Substitutions in a minibinder against a DUF4367 domain-containing protein

The target is a DUF4367 domain-containing protein from Alicyclobacillaceae.

Target sequence: MQMPKEWHEAEVPEGGKLLRKESYEYQTDKGDFDIEVFENMKGEFYAIAVPRDDERLVIYGSNVTTSRALALSVVMEKIERE

Starting binder sequence: PSKEERIERAIRDFEASAKELEKAGLLKGGVLDMYNPYLPAFLRALKKGNAKSLEILARFFREFADESKAQ

Modelled complex:
């Protein structure tokens, strides 16, 4: 059996969807945020940040992009703005 | 505007953005087709009657829709 060199080479059963998820903690003077970055099999990313605070009513999302760094930057900029 | 008026406006704005994504074919075939984080967050804020959160979420969803259509 050939060992896959990258997770994108994994075979996904019909009807399934495989995403790689990375977790970050963004610490600011206004509070802490949990950021998750999702990567699909095409190498596209999107990020979602949620306040660590009690209510978790507002979320911060990027758009789909081929740049992990850009997805992260977009959510951090939205946090700074609000 | 009253709290109720602010909430009603936020709902209309959120729905308008969803309709725009649907017309563009992005609501079912895009990143949100199996996972739409804005909708659960909006519904939670609505249950609590939090007009400010609803306004922010509607604005972020509008931004997401506009950017998605430009791609």
């Amino acid at each position: 059996m050939q060992m896959p060199k990258e997770w994108h080479e994994a075979e996904v059963p019909e009807g399934g969807k495989l995403l790689r998820k990375e977790s970050y903690e963004y610490q600011t003077d206004k509070g802490d945020f949990d950021i998750e970055v999702f990567e699909n099999m095409k190498g596209e990313f999107y990020a979602i940040a949620v306040p660590r605070d009690d209510e978790r009513l507002v979320i911060y999302g990027s758009n789909v992009t081929t740049s992990r760094a850009l997805a992260l930057s977009v959510v951090m900029e939205k946090i700074e703005r609000e | 505007p009253s709290k109720e008026e602010r909430i009603e406006r936020a709902i209309r704005d959120f729905e308008a953005s969803a309709k725009e994504l649907e017309k563009a074919g992005l609501l079912k075939g895009g990143v949100l087709d199996m996972y739409n984080p804005y909708l659960p967050a909006f519904l939670r804020a609505l249950k609590k009657g939090n007009a400010k959160s609803l306004e922010i979420l509607a604005r972020f969803f509008r931004e997401f829709a506009d950017e998605s259509k430009a791609q």

All structures and binding changes described here are computational predictions, not experimental observations.

(1) Swapped into the starting design, E67->K is predicted to impair binding. In helix 3 of the binder, E67 rests against target N63. The lysine variant cannot be placed reliably on the target, so no particular contact explains the cost of reversing this charge.

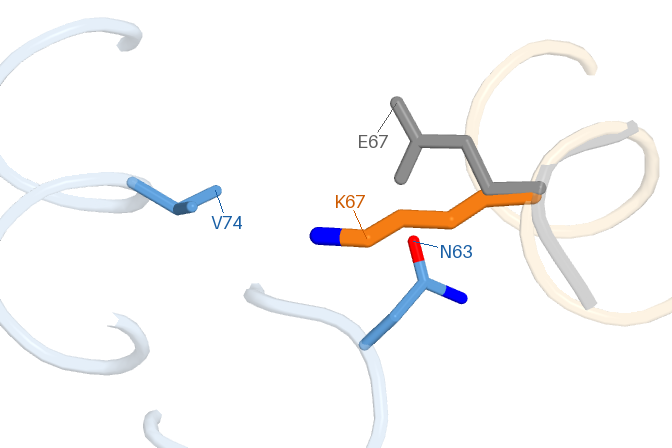
E67->K laid onto the earlier design's pose, with the old side chain in gray, the new one in orange, and target N63 and V74 in blue. Only one of the repeated predictions is pictured each time, with dashes for its possible hydrogen bonds; a bond that most other predictions lack is treated as absent in the text.

(2) The substitution F60->Y is predicted to underperform the running best, still the starting design. Binder F60, in helix 3, lies against target V58, Y60, K78 and E82. The variant's placement is uncertain, but the added hydroxyl may make an already bulky ring harder to accommodate.

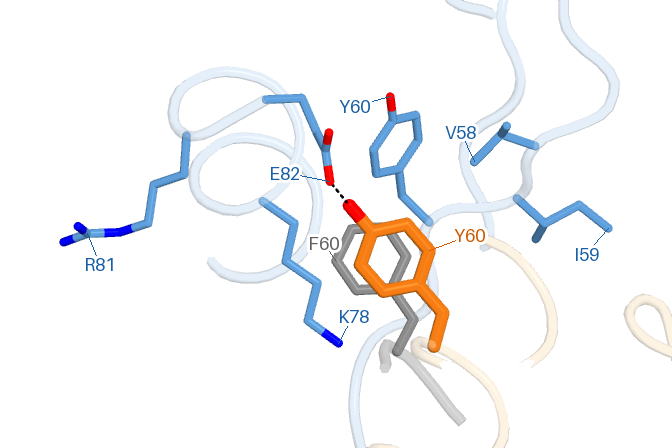
F60->Y with target V58, I59, Y60, K78, R81 and E82.

(3) According to the prediction, the F60->N variant binds better than the running best, and it takes over that role. Asparagine trades the ring's packing for a hydrogen bond to the backbone of target I59. Binder E63 and E67 gain salt bridges to target K78, although binder R59 now lies near the like-charged target R81. Binder Y35 loses contact with target Y46 and I48, as does binder I56 with target E82. A small polar side chain plausibly suits this site because it can pair with the target backbone while leaving room for neighboring charges to meet.

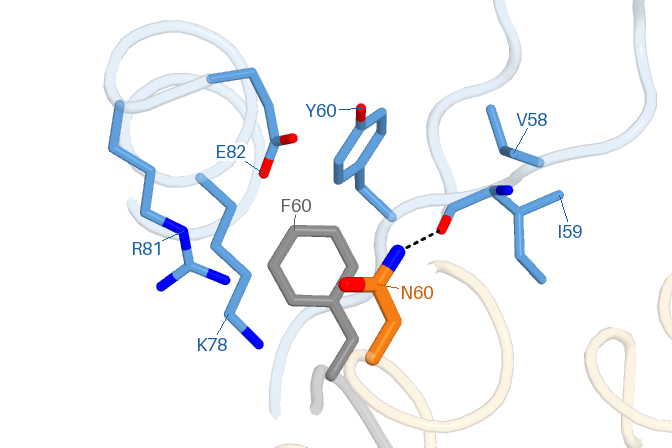
F60->N with target V58, I59, Y60, K78, R81 and E82.

(4) Introduced together, Y38->F and E63->Y greatly boost predicted binding, and both are carried forward. In helix 2, binder F38 still packs against target I59 but lacks the tyrosine's hydrogen bond to the backbone of target G61. In helix 3, binder Y63 only grazes target K78 and R81, with which the glutamate formed salt bridges. Binder D33 gains contact with target Y46, and binder M34 with target I48 and G61. Binder P37 leaves target I59, and the close approach of binder R59 to target R81 disappears. Broader packing along helix 2 may outweigh the lost polar bonds, but neither substitution can be credited alone.

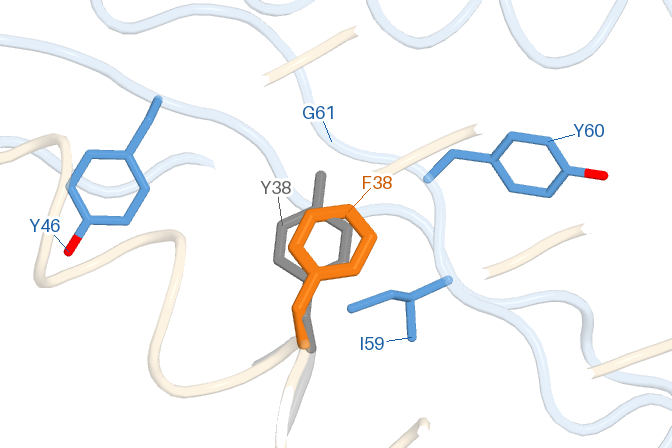
Y38->F with target Y46, I59, Y60 and G61.

(5) In the model, K48->E falls far short of the running best. Both side chains, in helix 2, lie against target L57, and binder S53 even gains a hydrogen bond to that residue's backbone. These contacts do not explain the loss, although an added negative charge could be unwelcome near the loop carrying target E55.

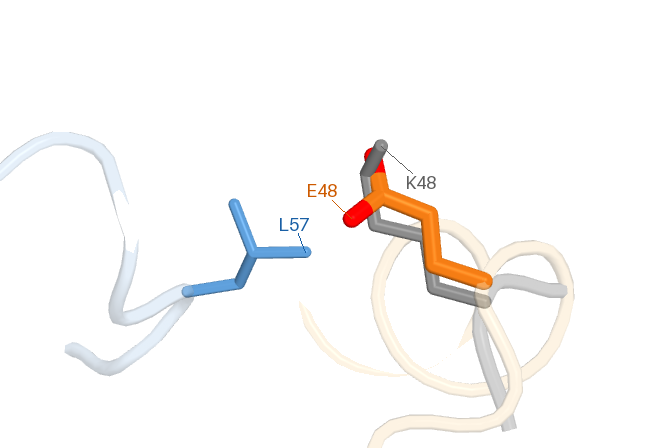
K48->E beside target L57.

(6) The S53->G variant is predicted to bind far worse than the running best. Binder S53, in helix 3, touches target L57, and no dependable arrangement emerges for the variant. Glycine removes the side chain and makes the backbone more flexible, either of which could loosen this part of the interface.

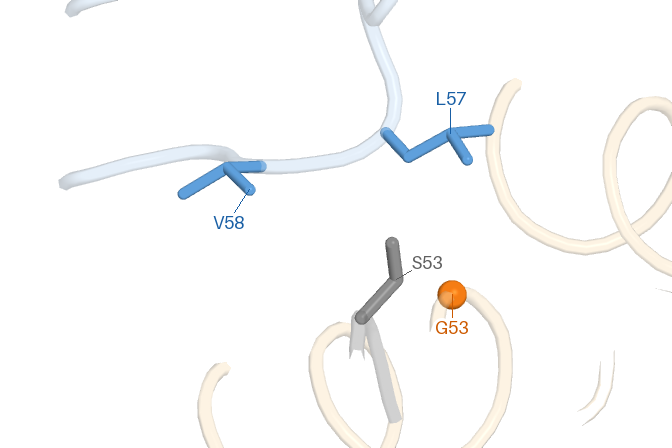
S53->G beside target L57 and V58.

(7) Placed in the running best, D33->S and L57->A severely impair modelled binding. Binder D33, in helix 2, forms a salt bridge with target K17 and leans on target Y46, while binder L57, in helix 3, meets target V58. The variant has no trustworthy pose. Shortening both side chains probably sacrifices a charge pair and hydrophobic packing, but this step cannot separate the two effects.

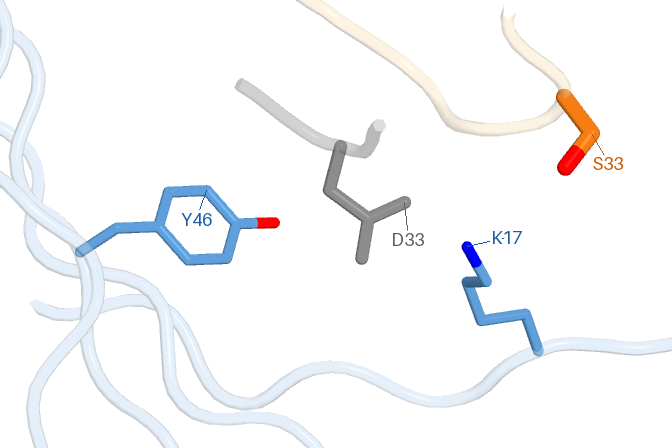
D33->S laid onto the earlier design's pose, with target K17 and Y46.

(8) The substitution I56->K is expected to underperform the running best by a wide margin. Binder I56, in helix 3, makes a nonpolar contact with target V58. The model cannot position the variant with confidence, but a charged, flexible lysine is likely a poor partner for that valine.

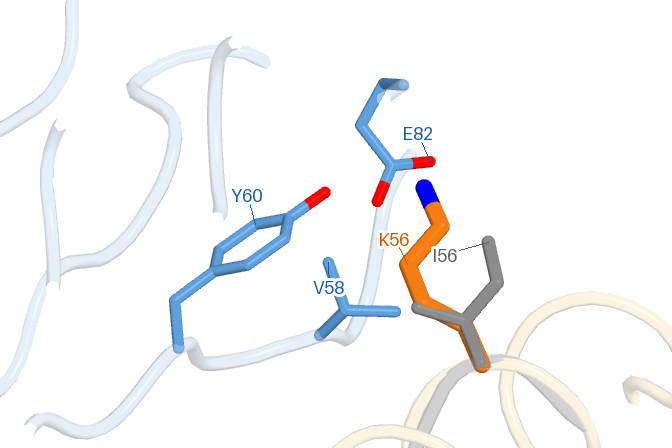
I56->K laid onto the earlier design's pose, with target V58, Y60 and E82.

(9) According to the prediction, the P37->L variant binds far better than the running best, and the substitution is kept. In helix 2, proline touches only target I48, whereas leucine reaches target F38, Y46 and I48, all on strands. Binder G30 also gains a backbone hydrogen bond to target E44. Proline lacks the amide hydrogen that a regular helix needs, so the benefit may come from relieving the backbone more than from the added packing.

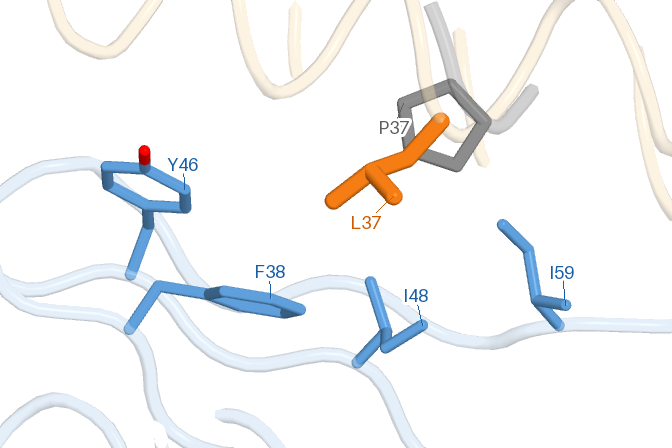
P37->L with target F38, Y46, I48 and I59.

(10) Swapped in as a pair, L57->F and Y63->R sharply reduce predicted binding. Both sit in helix 3. Phenylalanine keeps the leucine's contacts with target V58 and I59 and adds target L57. Arginine lies against target K78, where tyrosine only brushed target K78 and R81. Binder N50, in a loop, loses contact with target L57. Crowding by the ring or repulsion from the target's basic residues could be responsible.

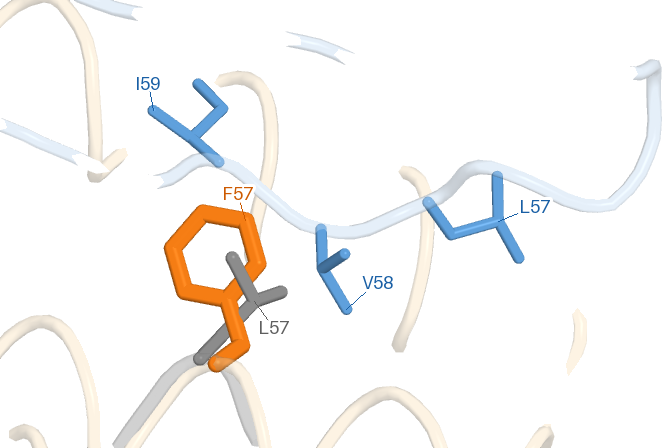
Binder L57->F with target L57, V58 and I59.

(11) The substitution set G30->P and R44->D stands far below the running best in predicted binding. Both lie in helix 2. Proline exchanges the glycine's backbone hydrogen bond to target E44 for packing against target Y46 and V64, while binder position 44 scarcely reaches target L57 in either form. Binder F38, N50 and Q71 lose their respective contacts with target G61, L57 and N63. Such scattered losses suggest a shift in how the binder sits, which either substitution might cause.

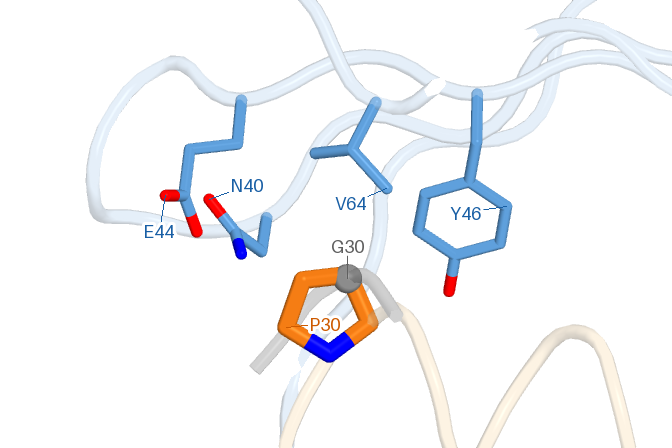
G30->P with target N40, E44, Y46 and V64.

(12) The variant carrying D33->W and Q71->M is computed to bind far worse than the running best. Binder D33 pairs with target K17 and both packs against and hydrogen-bonds to target Y46. The binder's terminal Q71 hydrogen-bonds to target N63 and the backbone of target V64. No reliable pose is found, but two largely nonpolar replacements are unlikely to preserve these bonds. Their separate costs are unknown.

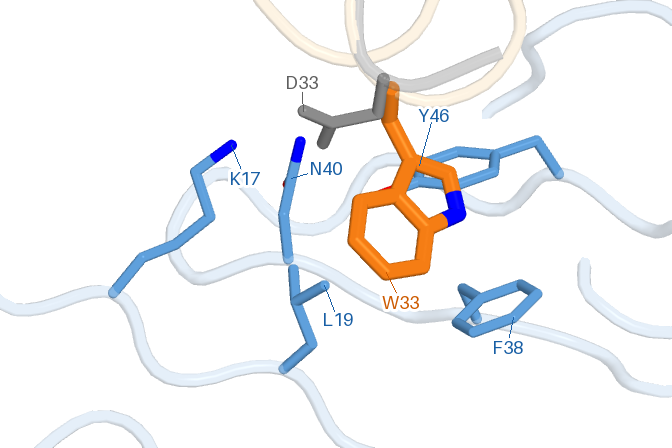
D33->W laid onto the earlier design's pose, with target K17, L19, F38, N40 and Y46.

(13) Swapped into the running best, L37->I leaves predicted binding about the same, and leucine stays. Isoleucine retains the contacts with target F38 and I48 but not with target Y46, which suggests that this helix 2 position need not reach the tyrosine.

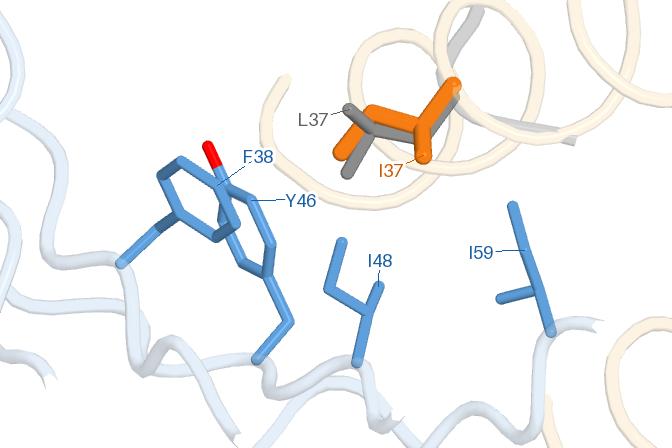
L37->I with target F38, Y46, I48 and I59.

(14) The substitution L57->I roughly matches the running best in the model and is not adopted. Either side chain covers target V58 and I59, although binder N50 loses contact with target L57. An aliphatic residue of the same size appears to serve equally well on this hydrophobic stretch.

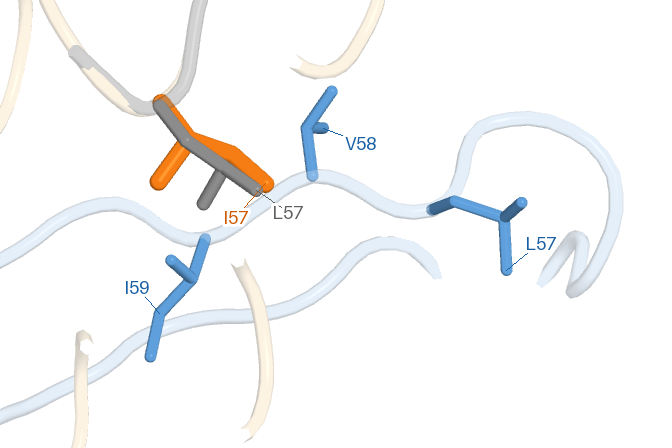
Binder L57->I with target L57, V58 and I59.

(15) The variant with G30->A and L37->A is predicted to bind about as well as the running best, which is retained. Binder A30 rests on target Y46 and V64 in place of the backbone hydrogen bond to target E44. Binder A37 only skims target I48 and I59, giving up the leucine's broader packing, and binder F38 loses target G61. This fits the idea that removing proline matters most in step 9, although the new packing at position 30 could be compensating.

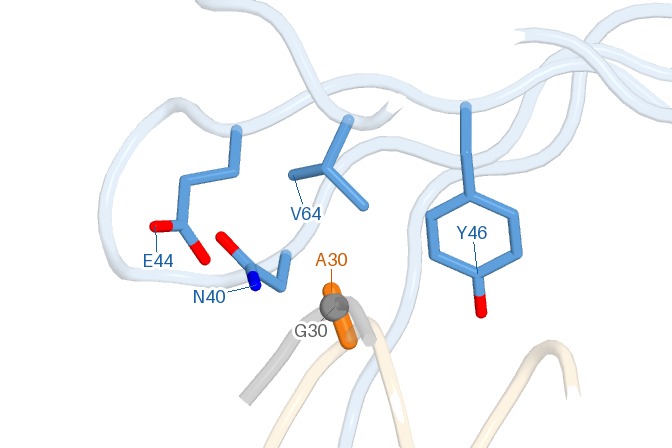
G30->A with target N40, E44, Y46 and V64.

(16) Introduced into the running best, M34->F strongly impairs predicted binding. Binder M34, in helix 2, fits against target Y46, I48 and G61. The variant's binding mode is unresolved, but a rigid ring may not fit a space to which flexible methionine can adapt.

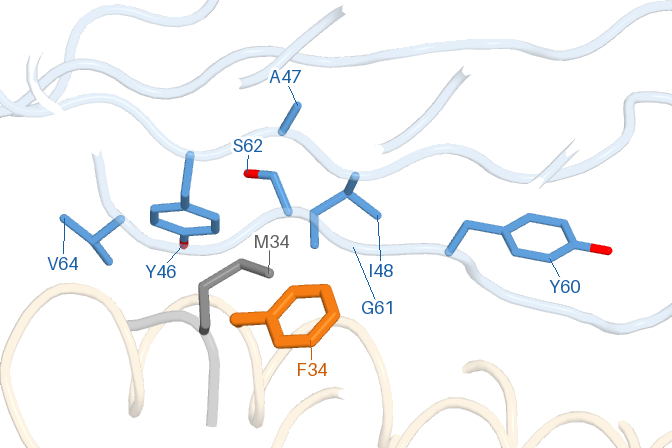
M34->F with target Y46, A47, I48, Y60, G61, S62 and V64.

(17) The substitution L57->K is predicted to trail the running best by a large margin. Binder L57 sits against target V58 and I59, and the lysine variant cannot be confidently placed. Burying a charge against these nonpolar residues is a likely penalty, consistent with the tolerance of isoleucine in step 14.

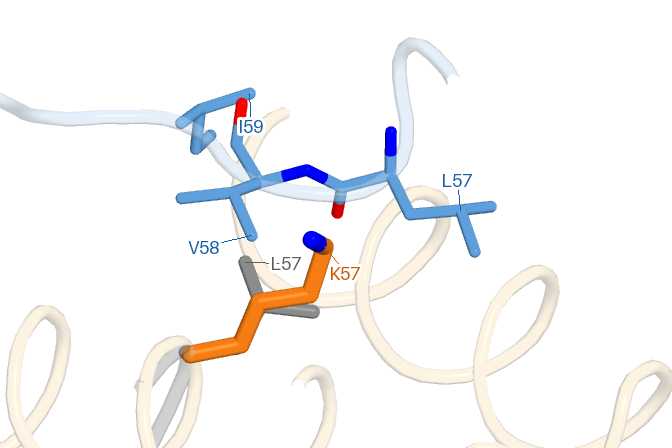
Binder L57->K laid onto the earlier design's pose, with target L57, V58 and I59.

(18) According to the prediction, the Y63->L variant binds much like the running best, so tyrosine remains. Tyrosine lightly touches target K78 and R81, and leucine just reaches target K78. The aromatic ring therefore seems to contribute little at this helix 3 position.

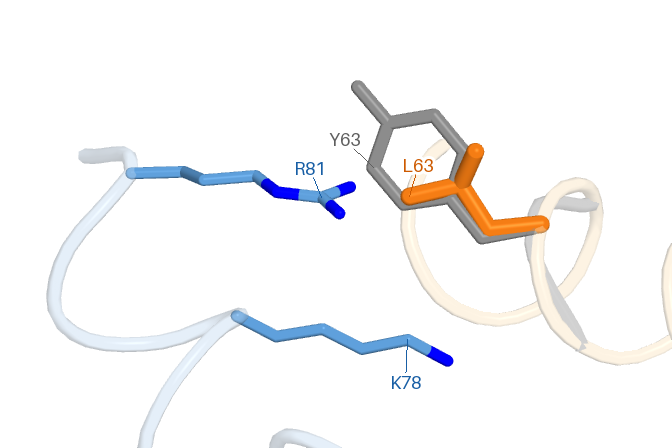
Y63->L beside target K78 and R81.

(19) Swapped into the running best, A45->G makes no appreciable difference to modelled binding and is not kept. Both residues, in helix 2, make only marginal contact with target L57, so the methyl group is probably dispensable at the interface.

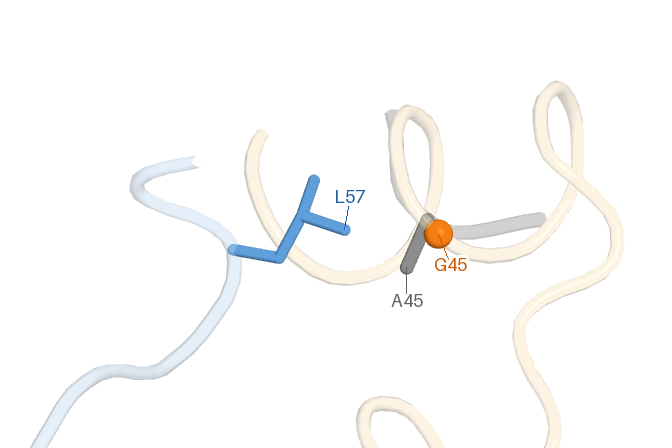
A45->G beside target L57.

The best design overall is the one from step 9. It carries P37->L, Y38->F, F60->N and E63->Y and is predicted to bind far better than the starting design.

Final binder sequence: PSKEERIERAIRDFEASAKELEKAGLLKGGVLDMYNLFLPAFLRALKKGNAKSLEILARNFRYFADESKAQ

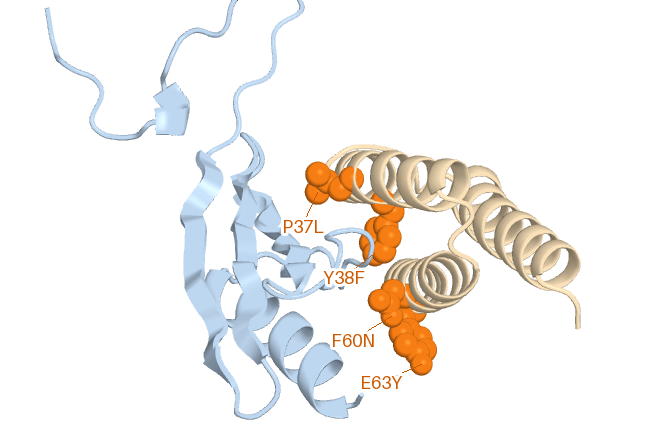
The whole final complex, with the target in pale blue, the binder in pale orange, and side chains that differ from the start as orange spheres.

The predictions favor a binder that covers two hydrophobic regions of this target. From helix 2, binder M34 and L37 together meet target F38, Y46 and I48, while binder F38 and A41 meet target I59. From helix 3, binder I56 and L57 together cover target V58 and I59. Flexible methionine is preferred at binder position 34 and isoleucine at 56, and either leucine or isoleucine serves at 37 and 57.

Polar contacts complete the favored interface. Binder position 60 does best with a small asparagine that bonds to the backbone of target I59. Binder D33, R59 and E67 pair with target K17, E82 and K78, respectively, and binder Q71 bonds to target N63 and V64, though the worth of each bond is not isolated. Binder K48 and S53 are best retained beside target L57, whereas binder positions 45 and 63 tolerate some change.

The predictions disfavor, on the binder, proline at 37, phenylalanine at 34, aromatic rings at 60, lysine at 56, 57 or 67, glutamate at 48 and glycine at 53. Replacing D33, or introducing proline at 30, phenylalanine or alanine at 57 or arginine at 63, also looks unfavorable, but that evidence comes only from paired substitutions.